# Substitutions in an antibody Fv modelled against a dinitrogenase cofactor biosynthesis protein

The target was a dinitrogenase iron-molybdenum cofactor biosynthesis domain-containing protein.

Target sequence: MKVAISSTGEKVTDNVSEVFARCPYFVVAEIENEKIQTTEIIENKIANQLGQAGISAAQLMAEKDVKAVITKNVGPRALDVLNQFQIGVYTGEGGVEKVLQEFIDGKLKRIN

Starting Fv, numbered sequentially along each chain: VH: EVTLKESGPALVKPTQTLTLTCTFSGFSLSKIFTIDGWIRQPPGKALEWLANIYWLNVKDYNPSLKNRLTISKDTSKNQVVLTMTNMDPVDTATYYCAREDVELHAVWGQGTMVTVSS VL: DIQMTQSPSSLSASVGDRVTITCLASEDINGALAWYQQKPGKAPKLLIYAADKLQSGVPSRFSGSGSGTDYTLTISSLQPEDFATYYCQQLDKPSETFGGGTKVEIK

Predicted starting complex, target first:
Amino acid sequence: MKVAISSTGEKVTDNVSEVFARCPYFVVAEIENEKIQTTEIIENKIANQLGQAGISAAQLMAEKDVKAVITKNVGPRALDVLNQFQIGVYTGEGGVEKVLQEFIDGKLKRIN
Amino acid sequence: EVTLKESGPALVKPTQTLTLTCTFSGFSLSKIFTIDGWIRQPPGKALEWLANIYWLNVKDYNPSLKNRLTISKDTSKNQVVLTMTNMDPVDTATYYCAREDVELHAVWGQGTMVTVSS
Amino acid sequence: DIQMTQSPSSLSASVGDRVTITCLASEDINGALAWYQQKPGKAPKLLIYAADKLQSGVPSRFSGSGSGTDYTLTISSLQPEDFATYYCQQLDKPSETFGGGTKVEIK
């Protein structure tokens, strides 16, 4: 399954971003058999979009076939659209690699 | 260059359902990060936003009209369709379709006048 | 929904006058504001997008400014062809609400 993390940077050693829709980067991890198989780094061009960022970011997750999002905060419209695409939303903070492992271990709080 | 053209009936009777079609030329509706919508303007009155549809079929409606509106798109025909139920004489207006991109450049159709009368 | 309060609702001015029209949003719209000109029987014409960006082909006497909740359209020297109704629209969040319009009449 694919999991996206809102990230402050390009590396799995960077931190979960304070925001979902306008985060600088998304780290998309393919998880299989409780192991991280691959990671893709997406520079988030929506971060500089004037309006409709929440809707756009949520649709980007659906287009990438993401099944779960890990972020510190998420706006209400983005959350609503993520729900429409049946994408789970989990809260996490700290290092991206750390929160990926916490997600795999079932330790993150799901908010939808 | 993109152009938009509205089509539909000029005259509708009260209680009937209005169906309007917006046809796009010069691009594909499958293009990502586009927002297609409908706006109306009663004669002599302000513009009123009705609905948006996004590239993955997320939809938003004017809350005062939500129960009466349905927006959809057909990418094979490059069309966006608005359906409005239970038409009333107060719904007499010029109806416009429009497209926004990520820079919020809006392109509008010419509009189509719809009169609701018995 | 975000309310857009546009003022004045109408004004009369002479050719050459500086004209200012304002829109106040009920919450921060992050610069996602457009200004339109509409002449009778015509579709609205985009003048300004993204609060302060001049649309291609629009005369430089038109300018937009503002941020947050307060936005302004300025016509630096009114011309006879500027007789029209002007609208703002917020594009940050649905509903993409319009201001009530400002009718500009030439004295």

All structures and effects on binding described here were computed predictions, not measurements.

## Heavy-chain Y54F

In the starting design, heavy-chain Y54 in CDR-H2 lay against target Q52, I55 and Q59. The takeaway for Y54F was that predicted binding improved, and the variant became the running best.

Phenylalanine kept all three contacts, suggesting that the ring mattered and the hydroxyl was dispensable. New hydrogen bonds, from heavy-chain D60 to target Q52 and from heavy-chain E100 to the target L50 backbone, may have contributed.

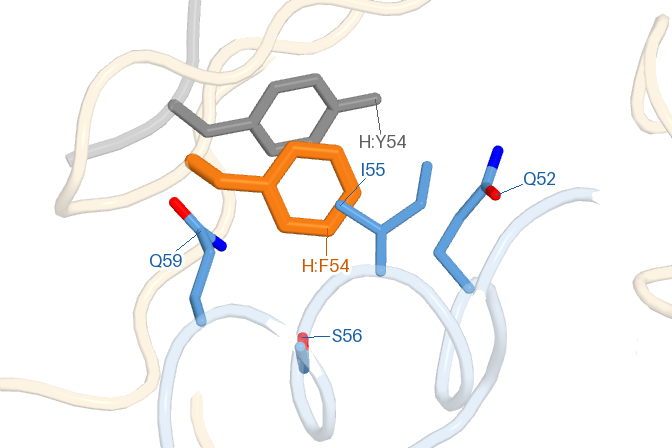
Heavy-chain Y54F beside target Q52, I55, S56 and Q59, with the old side chain gray, the new one orange and target residues blue. Dashes in these pictures mark polar contacts in a single prediction; the text counts only contacts that most of the models share.

## Heavy-chain D60K

Heavy-chain D60 in CDR-H2 formed a salt bridge with target R77 and a hydrogen bond to target Q52. As far as predicted binding went, D60K was detrimental.

Lysine lost both interactions and rested against target I55 instead. Replacing an arginine's acidic partner with another positive charge probably explained the decline.

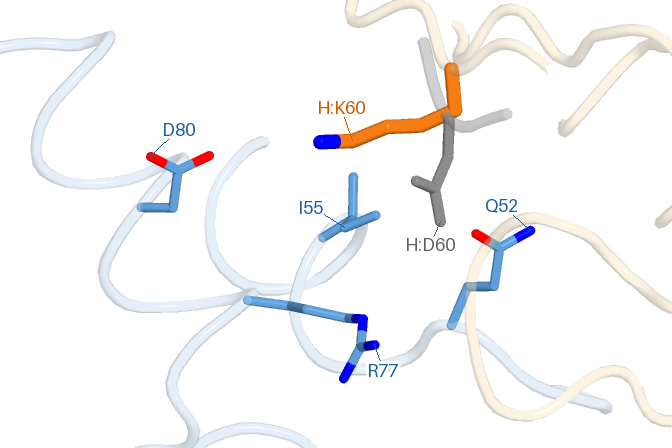
Heavy-chain D60K with target Q52, I55, R77 and D80.

## Light-chain K93S

Light-chain K93 in CDR-L3 had no consistent target contact. In the model, the K93S variant looked like neither a better nor a worse binder than the running best, and it was set aside.

Light-chain S93 and L91 gained backbone hydrogen bonds to target Q52, while heavy-chain W55 and D60 lost hydrogen bonds to target E63 and Q52, respectively. These changes may have cancelled out.

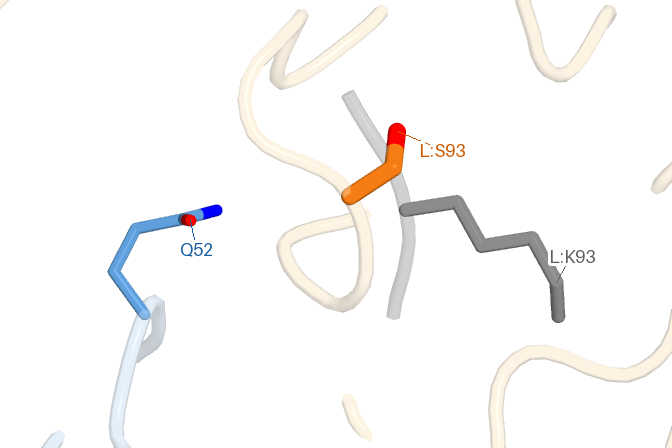
Light-chain K93S with target Q52.

## Heavy-chain F54S + D60T + light-chain E96Y

Heavy-chain F54 contacted target Q52, I55 and Q59, and heavy-chain D60 paired with target R77. That aspartate and light-chain E96 also hydrogen-bonded to target Q52. Together, F54S + D60T + E96Y hurt predicted binding severely.

The complex could not be modelled reliably, so no new contacts could be assigned. Losing an aromatic ring and two acidic partners at once was a plausible cause.

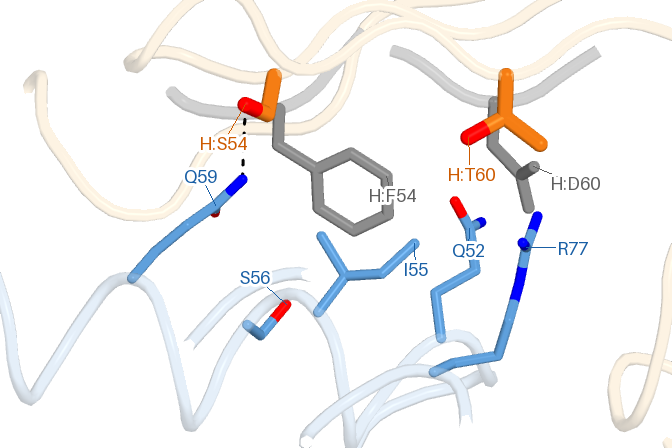
Heavy-chain F54S + D60T with target Q52, I55, S56, Q59 and R77.

## Heavy-chain V102P

Heavy-chain V102 in CDR-H3 touched target K45. The modelled interaction between the target and the V102P variant was essentially unaffected, and valine stayed.

Proline made no persistent contact, suggesting that this packing contributed little. Elsewhere, heavy-chain K59 gained a backbone hydrogen bond to target R77, perhaps offsetting hydrogen bonds lost by heavy-chain D60 and E100.

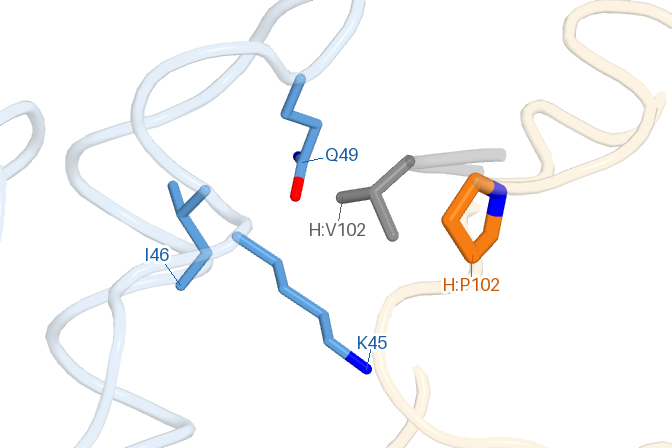
Heavy-chain V102P with target K45, I46 and Q49.

## Heavy-chain I32T + L104E + light-chain P94T

Heavy-chain I32 in CDR-H1 rested against target E63, whereas heavy-chain L104 in CDR-H3 and light-chain P94 in CDR-L3 had no stable target partners. The takeaway for I32T + L104E + P94T was improved predicted binding, and all three were carried forward.

Heavy-chain T32 grazed target E63, light-chain T94 grazed target Q52 and R77, and heavy-chain E104 made no lasting contact. Light-chain K93 gained a backbone hydrogen bond to target Q52. These modest changes neither clearly explained the gain nor singled out one substitution.

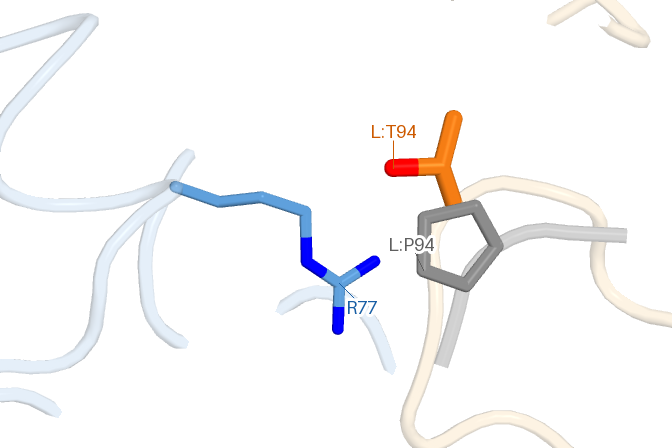
Light-chain P94T with target R77.

## Heavy-chain K31T

Heavy-chain K31 in CDR-H1 had no regular contact with the target. For computed binding, K31T was neutral, and it was not kept. Threonine found no partner either, as expected of a position outside the interface.

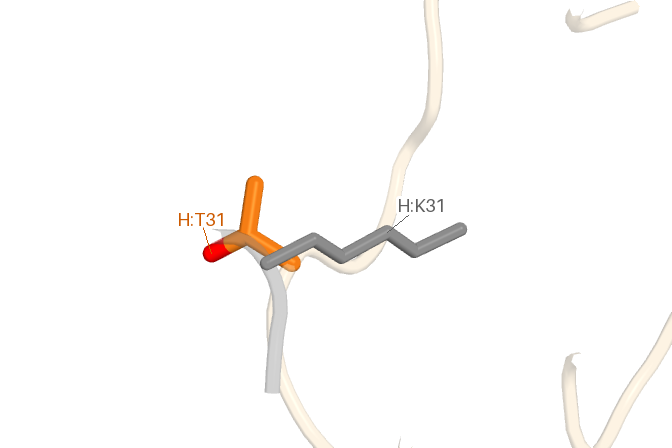
Heavy-chain K31T, with no target residue near enough to be drawn.

## Heavy-chain L56E + E100Y + light-chain L91V

Heavy-chain L56 in CDR-H2 touched target Q59 and E63, with a backbone hydrogen bond to the former. Heavy-chain E100 in CDR-H3 contacted target Q49 and L50 and hydrogen-bonded to the latter's backbone. Light-chain L91 in CDR-L3 also touched target L50. The L56E + E100Y + L91V variant was predicted to be a far worse binder than the running best.

Heavy-chain E56 brought a negative charge close to target E63, and heavy-chain Y100 lacked the bond to target L50. Either could have outweighed a new backbone hydrogen bond between light-chain V91 and target Q52.

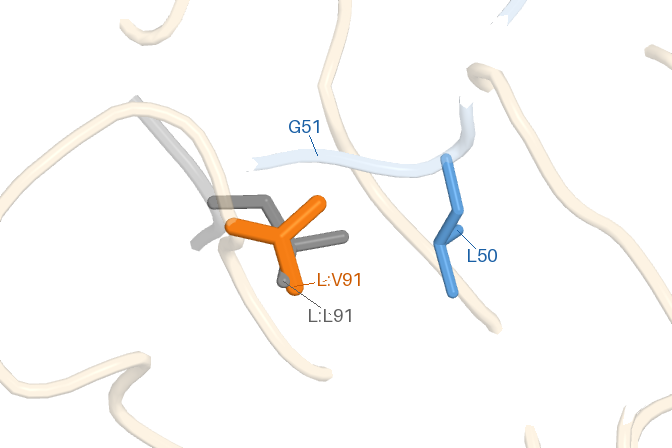
Light-chain L91V with target L50 and G51.

## Heavy-chain L56I

In the running best, heavy-chain L56 still lay against target Q59 and E63. L56I hurt predicted binding greatly.

Isoleucine touched target Q59 but lost the backbone hydrogen bond to it and the contact with target E63. Neighbouring heavy-chain F54 and V58 lost packing too. Branching closer to the backbone may have disturbed the fit of CDR-H2 against the target helix, even though size and hydrophobicity were conserved.

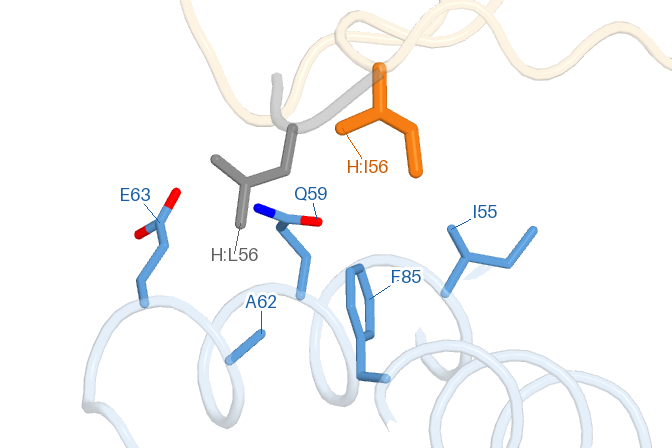
Heavy-chain L56I with target I55, Q59, A62, E63 and F85.

## Heavy-chain F33L + L56T + E100F

Heavy-chain F33 in CDR-H1 contacted target I46 and L60, heavy-chain L56 met target Q59 and E63, and heavy-chain E100 engaged target Q49 and L50. The modelled interaction with the F33L + L56T + E100F variant suffered heavily.

The three new residues retained only target I46, Q59 and L50, respectively. Reduced packing and the lost hydrogen bond to the target L50 backbone, which a phenyl ring cannot make, were likely contributors but could not be separated.

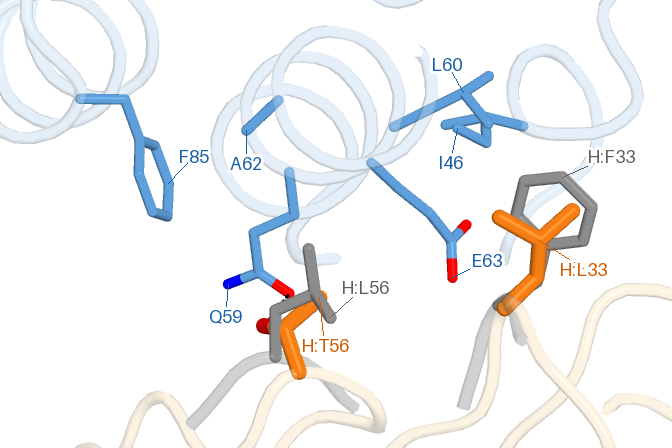
Heavy-chain F33L + L56T with target I46, Q59, L60, A62, E63 and F85.

## Heavy-chain F54H + L56D + light-chain K93R

Heavy-chain F54 and L56 together covered target Q52, I55, Q59 and E63, while light-chain K93 made backbone hydrogen bonds to target Q52 and R77. The takeaway for F54H + L56D + K93R was that predicted binding deteriorated sharply.

No dependable binding geometry emerged. Making two hydrophobic positions polar, including an acid near target E63, may have been responsible.

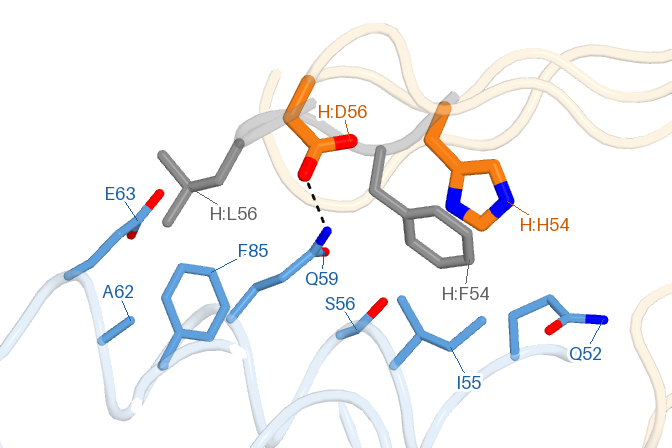
Heavy-chain F54H + L56D with target residues including Q52, I55, Q59 and E63.

## Heavy-chain I35E + F54P + light-chain L91Y

Heavy-chain I35 in CDR-H1 touched target Q49, heavy-chain F54 met target Q52, I55 and Q59, and light-chain L91 touched target L50. As far as predicted binding went, I35E + F54P + L91Y was highly detrimental.

The Fv could not be placed with confidence. Possible causes included a charge at a packing position, a proline distorting CDR-H2 and crowding around target L50.

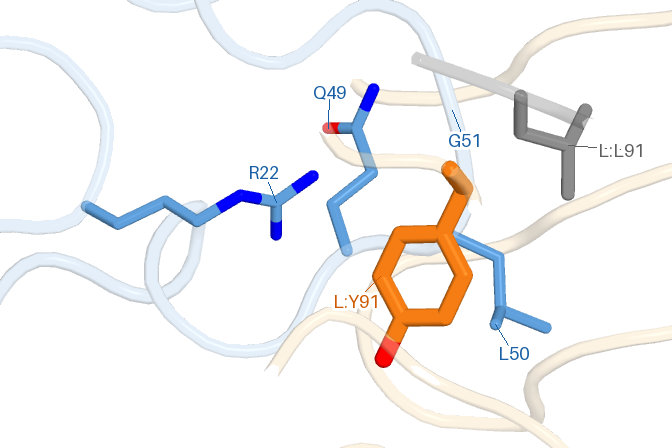
Light-chain L91Y with target R22, Q49, L50 and G51.

## Heavy-chain V102P

Heavy-chain V102 now contacted both target K45 and Q49. In this background, the V102P variant looked about equal to the running best in predicted binding, and it was not adopted. Proline kept only the target K45 contact, again suggesting that valine's packing was dispensable.

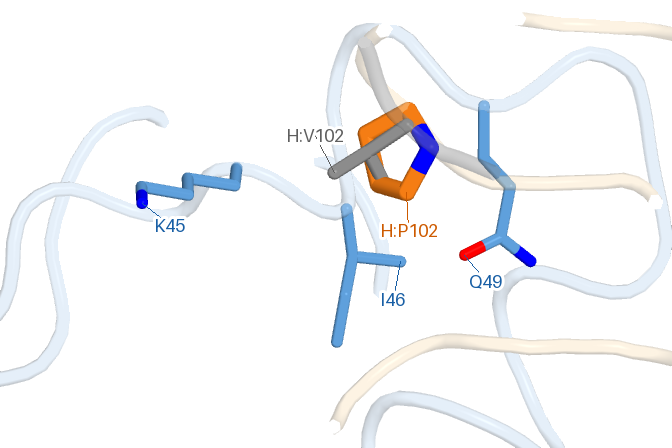
Heavy-chain V102P beside target K45, I46 and Q49.

## Heavy-chain V102W + A106L + light-chain Y49V

Heavy-chain V102 touched target K45 and Q49. Target L50 was brushed by heavy-chain A106 in CDR-H3 and contacted more fully by light-chain Y49 in the framework. Combining V102W + A106L + Y49V hurt predicted binding.

Heavy-chain W102 touched target K45, and both other new residues met target L50, but heavy-chain H105 lost its contact with that leucine. Redistributing bulk around it may have spoiled the fit.

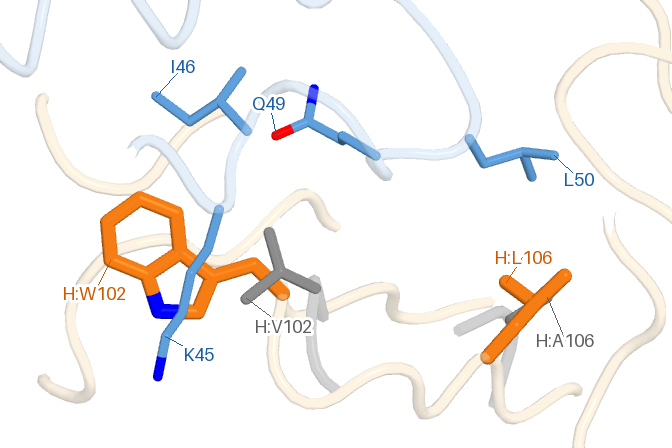
Heavy-chain V102W + A106L with target K45, I46, Q49 and L50.

## Light-chain K93S

Light-chain K93, now beside light-chain T94, made backbone hydrogen bonds to target Q52 and R77. The modelled interaction with the K93S variant benefited, and this variant became the running best.

Serine kept the bond to target Q52, and light-chain L91 added another through its backbone. Both bonds had also appeared when K93S was neutral, but this time heavy-chain W55 kept its hydrogen bond to target E63. The benefit therefore seemed to depend on the surrounding sequence.

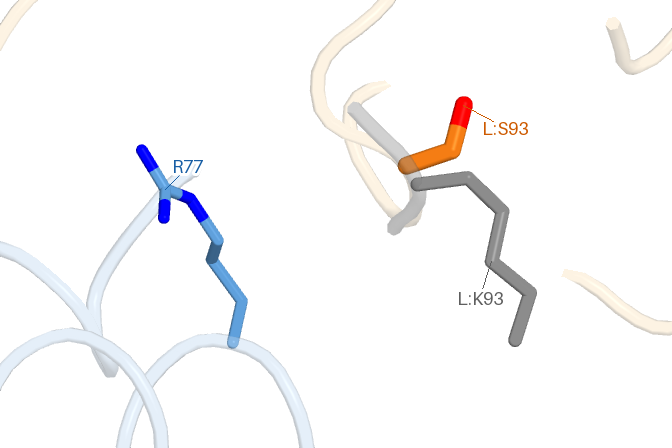
Light-chain K93S with target R77.

## Heavy-chain V102P + light-chain D92W + E96I

Heavy-chain V102 touched target K45. In CDR-L3, light-chain D92 had no steady partner, while light-chain E96 hydrogen-bonded to target Q52. The takeaway for V102P + D92W + E96I was a steep fall in predicted binding.

Neither proline nor tryptophan engaged the target consistently. Light-chain I96 touched target Q52 without hydrogen bonding, and light-chain L91 and S93 lost their bonds to it. New bonds from heavy-chain N52 and D60 apparently did not compensate. Because V102P alone had been neutral, the light-chain substitutions were the likelier cause.

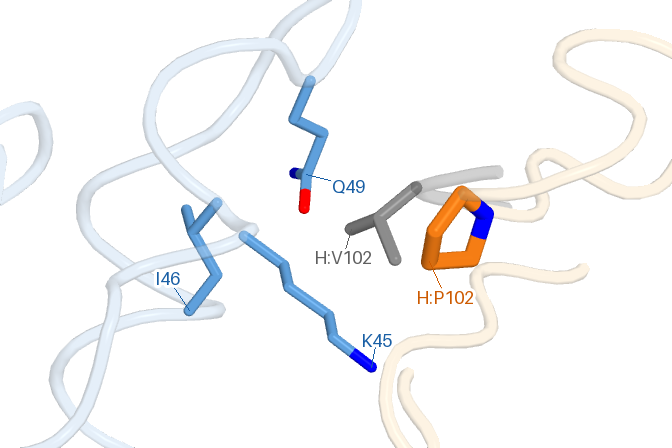
Heavy-chain V102P near target K45, I46 and Q49.

## Light-chain Y49R + L91F + E96D

Light-chain Y49 and L91 lay against target L50, and light-chain L91 and E96 hydrogen-bonded to target Q52. For computed binding, Y49R + L91F + E96D was strongly detrimental.

Light-chain R49 only skimmed target N48 and L50. Light-chain F91 met target L50 and G51 but lost the bond to target Q52, whereas light-chain D96 kept its own. Heavy-chain H105 and light-chain L46 also lost contact with target L50, suggesting that the pocket around it had been disrupted.

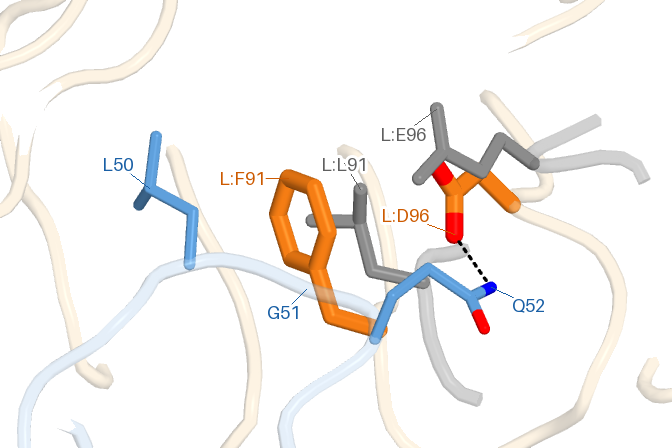
Light-chain L91F + E96D with target L50, G51 and Q52.

## Light-chain A32D

Light-chain A32 in CDR-L1 made no sustained target contact. In the model, the A32D variant looked like a worse binder than the running best.

Aspartate formed a salt bridge with target R22, but heavy-chain H105 lost contact with target L50 and light-chain L91 lost its bond to target Q52. The new charge pair apparently cost more than it provided.

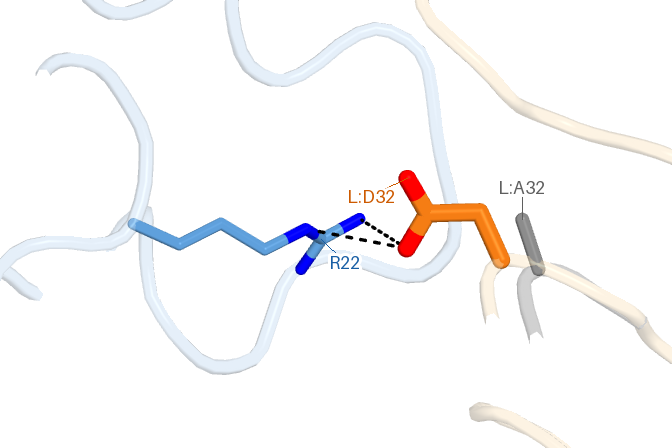
Light-chain A32D with target R22.

## The final design and what the predictions favored

The best design overall combined heavy-chain I32T + Y54F + L104E with light-chain K93S + P94T. It had a confidently modelled interface and was predicted to bind far better than the starting Fv.

Final sequence: VH: EVTLKESGPALVKPTQTLTLTCTFSGFSLSKTFTIDGWIRQPPGKALEWLANIFWLNVKDYNPSLKNRLTISKDTSKNQVVLTMTNMDPVDTATYYCAREDVEEHAVWGQGTMVTVSS VL: DIQMTQSPSSLSASVGDRVTITCLASEDINGALAWYQQKPGKAPKLLIYAADKLQSGVPSRFSGSGSGTDYTLTISSLQPEDFATYYCQQLDSTSETFGGGTKVEIK

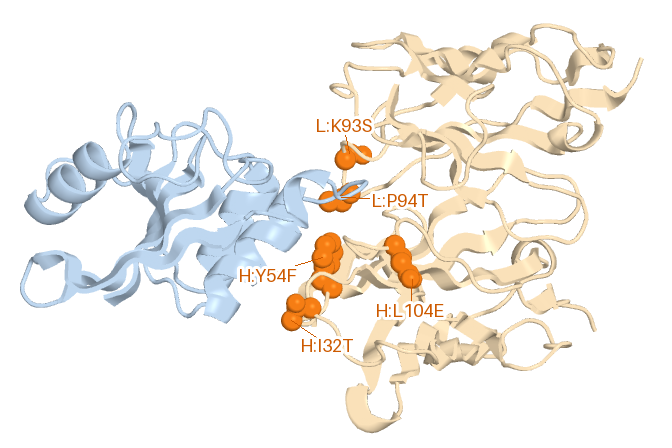
The whole final complex, with the target pale blue, the binder pale orange and side chains that differ from the start as orange spheres.

Against the target's helical surface around I55, Q59 and F85, the predictions favored hydrophobic CDR-H2 side chains, with phenylalanine preferred to tyrosine at heavy-chain 54 and leucine strongly preferred to isoleucine at heavy-chain 56. Heavy-chain F33, W55 and V58 extended the packing, although none was tested alone. An acid suited heavy-chain 60 opposite target R77, and the untested heavy-chain E103 likewise paired with target K45.

In the target's loop, the favored design surrounded L50 with heavy-chain E100 and H105 and light-chain L46, Y49 and L91. Target Q52 hydrogen-bonded to light-chain E96 and the backbones of light-chain L91 and S93. Evidence for these preferences came mostly from combined substitutions.

Heavy-chain K31T and V102P were tolerated. The predictions disfavored a positive charge facing target R77, along with combinations that placed an acid beside target E63, made the CDR-H2 packing residues polar, reshaped the pocket around target L50 or removed the light-chain hydrogen bonds to target Q52.